# Nanobody design against a dioxygenase-family protein

Target, a dioxygenase-family protein: MFSHVFVGVSDFDRALAFYNPLMAALGQPARFCDRARPWAGWQSAPGPRPLFLIGKPYNGLPPAPGNGQMVAFLADSRAVVDLAFATALDHGGTSEGAPGLRPEYHEHYYGAYFRDPDGNKLCVACHAPPEGGGSP

Starting nanobody: ELQLVESGGGLVQAGGSLTVSCAASGDIDRIFMMGWSRQAPGKERELVAEIDTEGLTYYADTVKGRFTISRDNAKNTLYLQMNSLKPEDTAMYYCAAYEYDSIFEPTHWGQGTQVTVSG

This is the structural model for those sequences.
């Protein structure tokens, strides 16, 4: 569906301090980082597309997060959702909803919501049933 | 005018090692990332590894842990060290460069160097 998603940031080094550990927690490989422009990108795994990109807005104005816009990342497990949320908050993010079930979407939806340091809304969601449902 | 010239390809036995090189010359100041792609007969070209001007590396899953990309900025030369080679690594290996404002495909390619893994 998507070739890439671009998210505008104001302080590139601050944004890297947030997105590097977040993308590592999600298992998304870094593709490039160019501090001269500046911009950076991560690749899907399995990939190579879509790419997730951050940088200063092309017109040179400060980023303006759109009301109602959100980028949602897939996670392979609920543990990855928990880790990604904790990582985001540890690196300058702000909570918009702790990890938890959202049964209004479907019975296995487990999601967390947060903003990056510029206020861009993000989500991490796992759609799979819980792993290891067997007895001891 | 940017030019990329690969070398170091050859025949190697499975389990062996080989290093391929790419010399960059000309308008090199416009490059922010370089990489290696490969194309086996009857297959599409696939990305193998990339390195940016900050030294950040990316590897395809099929080569992680076996291949190492590096660059020598003084010589403007890109390297790919290939260890634990397998027959499925047999391909033409192409050097590629990305100029500023291009992130989706390389803007320049070399002519390629053949790597053949037997056994």

However plausible they seem, the structures and binding effects described here were computed, not measured.

Design 1. The change Y58→I, in the nanobody's CDR2, was predicted to be harmful, so the starting sequence remained the parent, the best design so far and the basis for the next. Y58 had rested against target P29 and Q43 and formed a hydrogen bond with Q43. Isoleucine has neither the broad ring nor the hydroxyl, which may explain the loss, but the variant could not be placed reliably on the target.

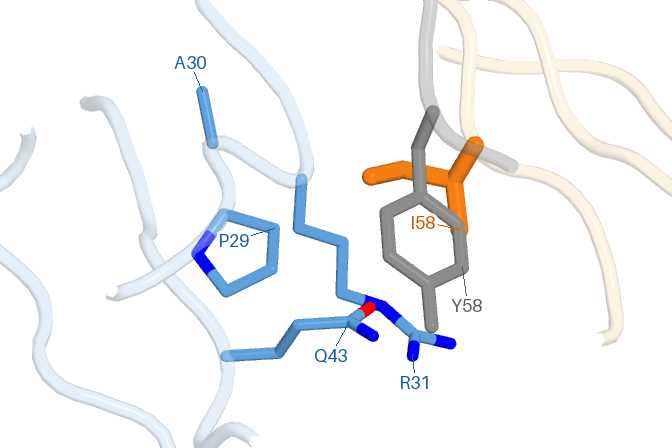
Y58→I near target P29, A30, R31 and Q43, with the old side chain in gray, the new one in orange and target residues in blue. Here and below, any dashes link polar atoms that lie close in one sampled model; the discussion ignores those that don't recur across predictions.

Design 2. Made together in CDR3, Y98→Q and I103→V were predicted to be harmful. Binder Y98 had only grazed target R31, whereas I103 had nestled against target F32, W39 and L53. The new binding mode was uncertain. A shorter valine might have covered that hydrophobic patch less well, but neither change was tested alone.

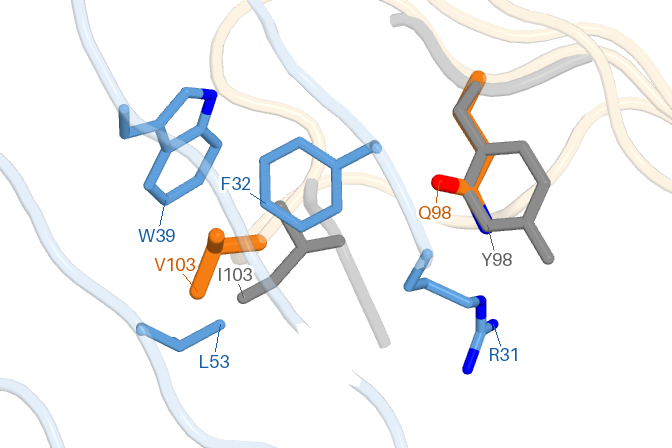
Y98→Q and I103→V overlaid on the parent's pose, with target R31, F32, W39 and L53.

Design 3. In CDR1, F32→Y was predicted to be harmful. The binder's F32 had lain against target D34 and the target's own F32, and no dependable complex emerged with tyrosine. Since tyrosine adds only a hydroxyl, the site may have lacked the room or a suitable partner for a polar group.

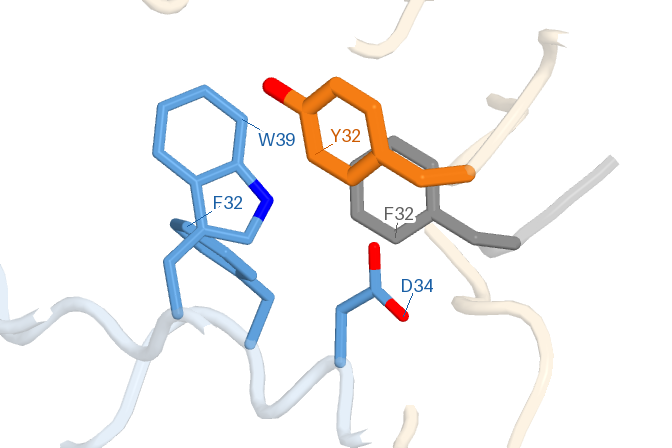
Binder F32→Y beside target F32, D34 and W39.

Design 4. The prediction for D52→I, in CDR2, was that it would be harmful. Binder D52 had made a hydrogen bond to the backbone of target C33. The variant's contacts were unresolved, but an isoleucine side chain cannot make that bond and might have left a backbone polar group covered without a partner.

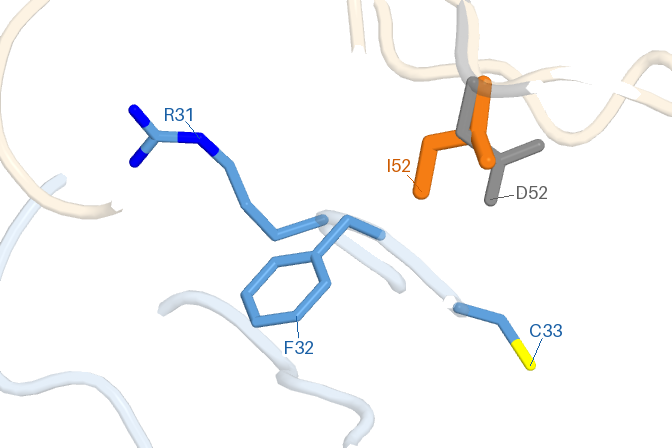
D52→I overlaid on the parent's pose, with target R31, F32 and C33.

Design 5. Pairing L56→D in CDR2 with D101→E in CDR3 was predicted to be harmful. Binder L56 had covered target A30 and F32, while D101 had scarcely reached target R37. The variant had no clear position on the target. Placing a carboxylate against nonpolar side chains is usually costly and seemed the likelier cause, though the two effects could not be separated.

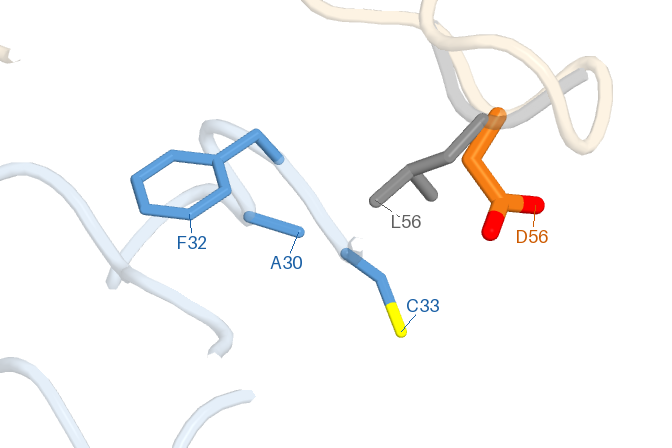
L56→D overlaid on the parent's pose, with target A30, F32 and C33.

Design 6. Two CDR2 changes, E50→Y and Y58→L, were jointly predicted to be harmful. Binder E50 had lain along target R31 and formed a salt bridge with it, and Y58 had engaged target P29 and Q43. The pair removed both the charge that matched R31 and the hydroxyl available to Q43. Either loss could have mattered, and there was no trustworthy structure to show any replacement contacts.

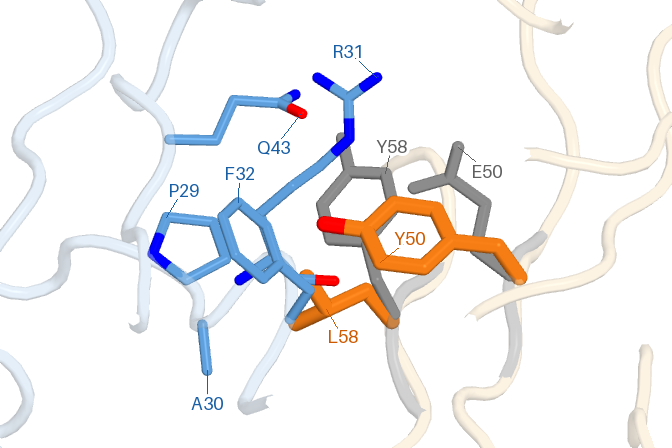
E50→Y and Y58→L overlaid on the parent's pose, with target P29, A30, R31, F32 and Q43.

Design 7. F104→S, in CDR3, was predicted to be harmful. Binder F104 had leaned on target H4 and L51, with its backbone hydrogen-bonded to target R49. The serine variant's placement was doubtful. Because serine can in principle make the same backbone bond, losing the large hydrophobic ring was the more probable explanation.

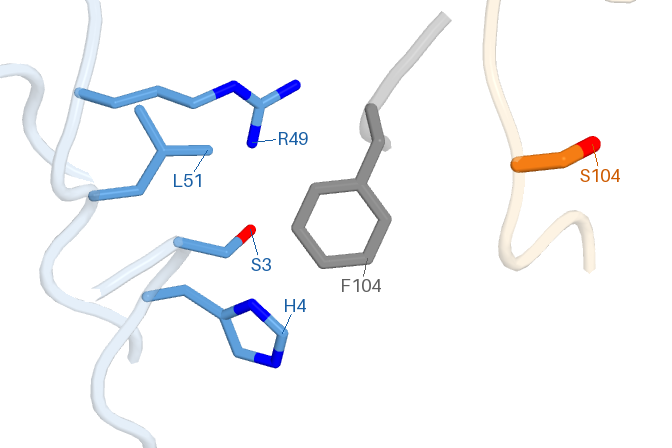
F104→S overlaid on the parent's pose, with target S3, H4, R49 and L51.

Design 8. Shortening a CDR2 side chain with E50→D was predicted to be harmful. The glutamate had formed the salt bridge to target R31, and the aspartate's contacts could not be established. Aspartate keeps the charge but is one methylene shorter, which suggested that the interaction depended on reach.

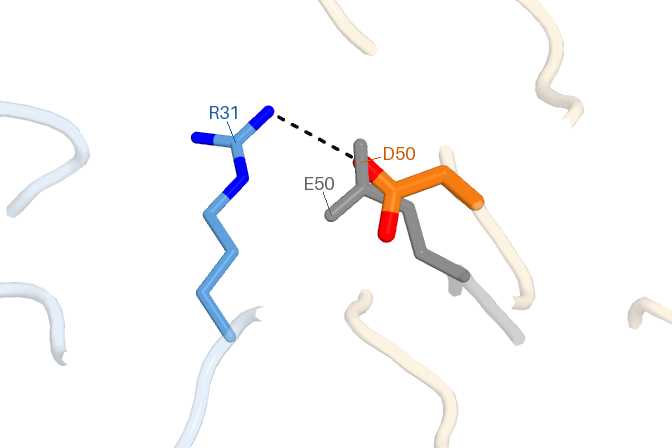
E50→D beside target R31.

Design 9. For E54→Q, also in CDR2, the predicted effect was harmful, and the starting sequence was still the parent. Binder E54 had sat against target R35 in a salt bridge. Glutamine has almost the same size and shape but is neutral. Although its own contacts were uncertain, the comparison pointed to the negative charge as the useful feature.

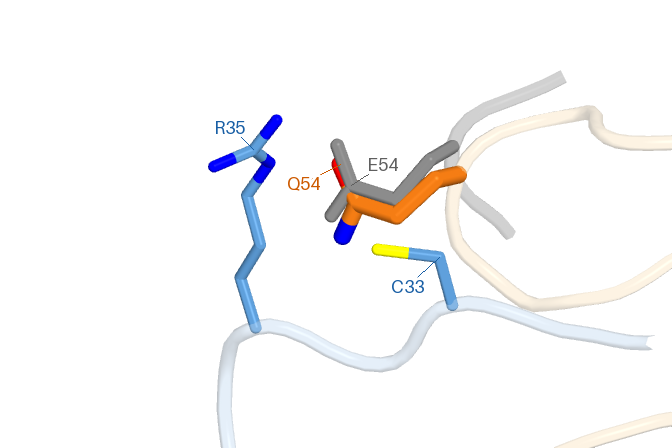
E54→Q beside target C33 and R35.

Design 10. Made together in CDR3, Y100→R and S102→G were predicted to be helpful, and this design became the parent. Binder Y100 had simply rested on target D34. R100 formed a salt bridge with D34, extended the packing to target A36 and R37, and hydrogen-bonded to R37 through its backbone. G102 also made a backbone hydrogen bond to R37, where S102 had held no lasting contact. Further along the loop, I103 gained a backbone bond to target R49 but left target W39, and F104 exchanged target H4 for R31 and F32. Glycine's flexibility may have let the loop settle differently while arginine engaged the acid, but the credit belonged to the pair.

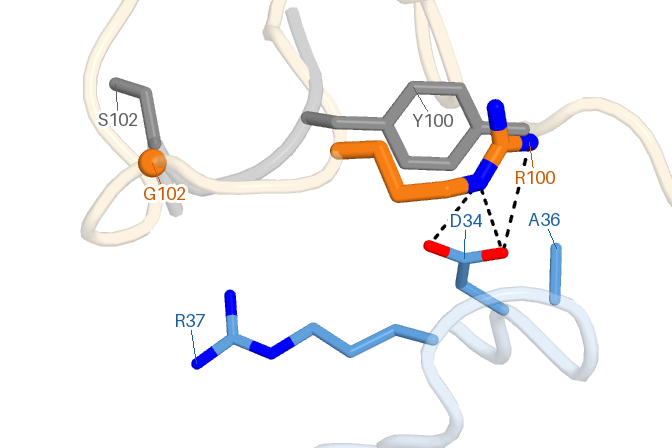
Y100→R and S102→G beside target D34, A36 and R37.

Design 11. In CDR2, L56→I was predicted to be helpful and was carried into the parent. Leucine had touched target A30, R31 and F32. Isoleucine kept those contacts and added target C33, while binder D52 came to rest against target F32. The two side chains are equal in size and similarly hydrophobic, so branching nearer the backbone probably fitted this stretch of the target better.

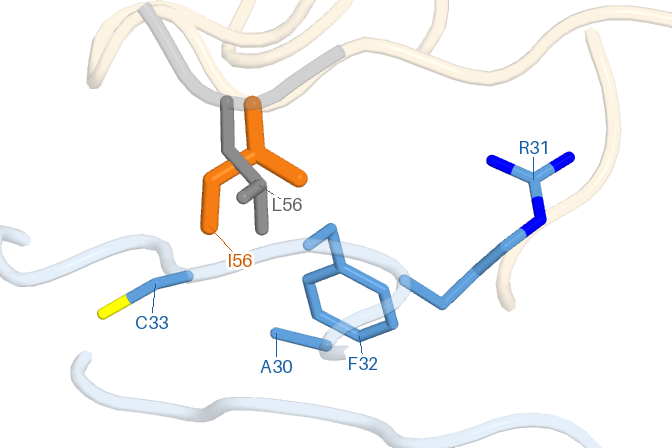
L56→I beside target A30, R31, F32 and C33.

Design 12. The combination of M33→L in CDR1 and G102→S in CDR3 was predicted to be very harmful. Binder M33 had pressed against target F32, and the backbone of G102 had bonded to target R37. No convincing complex was obtained. Branched leucine may have fitted less well than flexible methionine, serine may have disfavored the loop shape that glycine allowed, or both.

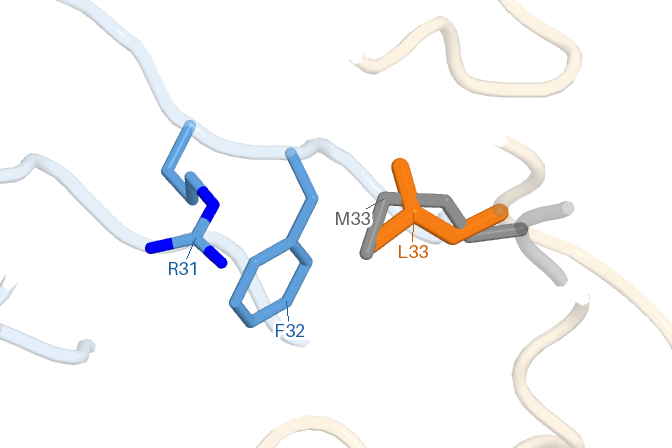
M33→L beside target R31 and F32.

Design 13. F32→K, in the binder's CDR1, was predicted to be strongly harmful. The phenylalanine had been seated among target F32, D34 and W39. Lysine might in principle have paired with D34, but the variant found no reliable binding mode. Together with the tyrosine result, this suggested that the site favored a nonpolar ring next to the target's aromatic residues.

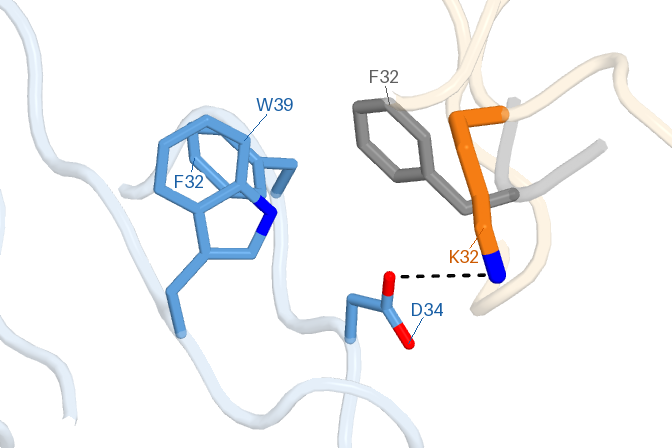
Binder F32→K beside target F32, D34 and W39.

Design 14. Another CDR1 change, D29→S, was predicted to be harmful. Neither the aspartate nor the serine made persistent contact with the target, so the contacts did not explain this result.

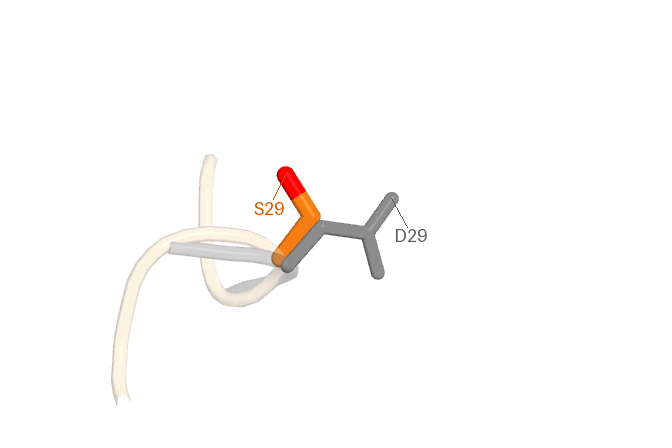
D29→S, with no target residue close enough to be drawn.

Design 15. E50→Y in CDR2 with R100→K in CDR3 was predicted to be severely harmful. In the parent, E50 had formed a salt bridge with target R31, and R100 another with target D34. The new contacts could not be assigned. Tyrosine removed the charge needed for the first bridge, while lysine kept the charge for the second but altered its geometry. Design 8 had shown position 50 to be sensitive, though that did not clear the lysine.

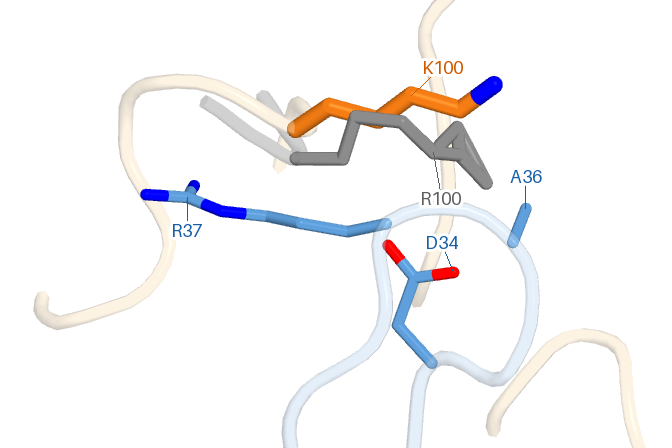
R100→K beside target D34, A36 and R37.

Design 16. Within CDR3, R100→Y plus G102→D was predicted to be very harmful. Binder R100 had contacted target D34 and A36, and both positions had made backbone bonds to target R37. The variant's pose was unreliable. Tyrosine gave up the salt bridge, while aspartate may have restricted the loop or brought a like charge near target D34. Their separate contributions were unknown.

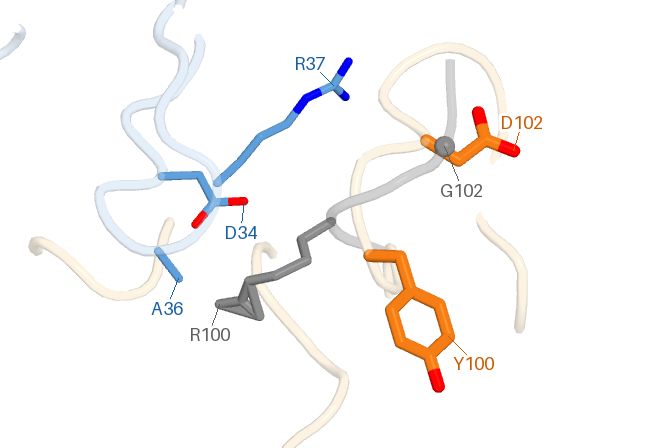
R100→Y and G102→D beside target D34, A36 and R37.

Design 17. Adding a hydroxyl in CDR3 through F104→Y was predicted to be harmful, leaving design 11 as the parent. Tyrosine preserved the packing against target R31, F32 and L51 and the backbone bond to target R49, and it even added a hydrogen bond to R31. The contacts therefore did not account for the outcome. Possibly, stripping water from the hydroxyl cost more than the new bond returned.

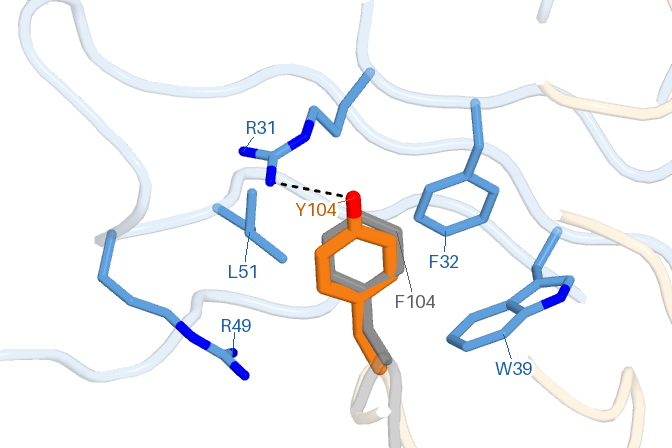
F104→Y beside target R31, F32, W39, R49 and L51.

Design 18. R100→H, in CDR3, was predicted to be helpful and was kept. Like arginine, histidine lay against target D34 and A36 and bonded through its backbone to target R37, but it met D34 with a hydrogen bond in place of the salt bridge. A full positive charge thus appeared unnecessary. The compact ring may have satisfied D34 with less loss of flexibility than the long arginine chain.

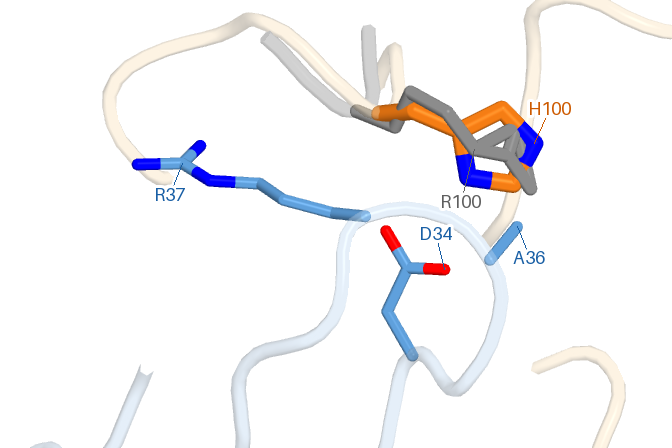
R100→H beside target D34, A36 and R37.

The best design overall was design 18, which differed from the start by L56→I, Y100→H and S102→G. It was predicted to be a far better binder than the starting nanobody, and its interface was modelled with confidence.

Final nanobody: ELQLVESGGGLVQAGGSLTVSCAASGDIDRIFMMGWSRQAPGKERELVAEIDTEGITYYADTVKGRFTISRDNAKNTLYLQMNSLKPEDTAMYYCAAYEHDGIFEPTHWGQGTQVTVSG

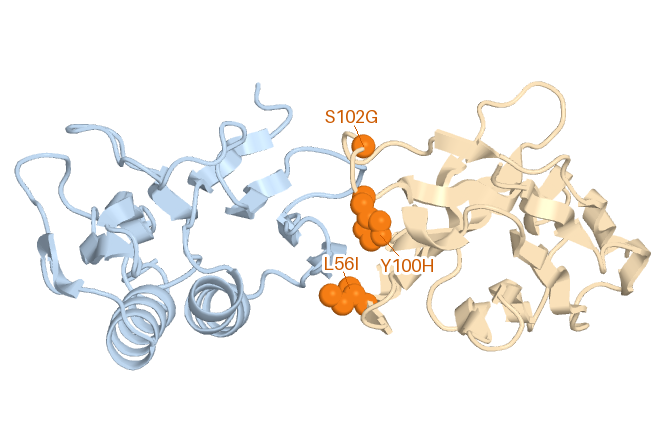
The whole final complex, with the target in pale blue, the binder in pale orange and the side chains that differ from the start as orange spheres.

Taken together, the predictions favored a binder that covered the target from A30 to R37, with nonpolar side chains gathered around target F32. These were phenylalanines at binder positions 32 and 104, which also reached target W39 and L51 respectively, and isoleucine at 56. Around that core they favored acids in CDR2: the full length of E50 for target R31, the charge of E54 for target R35, and D52 for the backbone of target C33. Tyrosine was best retained at 58, although in the final model it rested on target R31 instead of its original partners.

In CDR3, the predictions favored histidine at 100 as a hydrogen-bonding partner for target D34, in a loop whose backbone bonded to target R37 from positions 100 and 102 and to target R49 from 103. Binder G102, I103 and M33 seemed worth keeping, though each was only ever changed alongside another residue. Binder E105 formed a salt bridge with target R49 in the final model, but its importance was untested.

The predictions argued against polar or charged replacements for the two binder phenylalanines, even tyrosine, and against shortening E50 or removing the acids at 52 and 54. They also disfavored serine in place of binder D29, despite that residue's lack of a lasting contact with the target.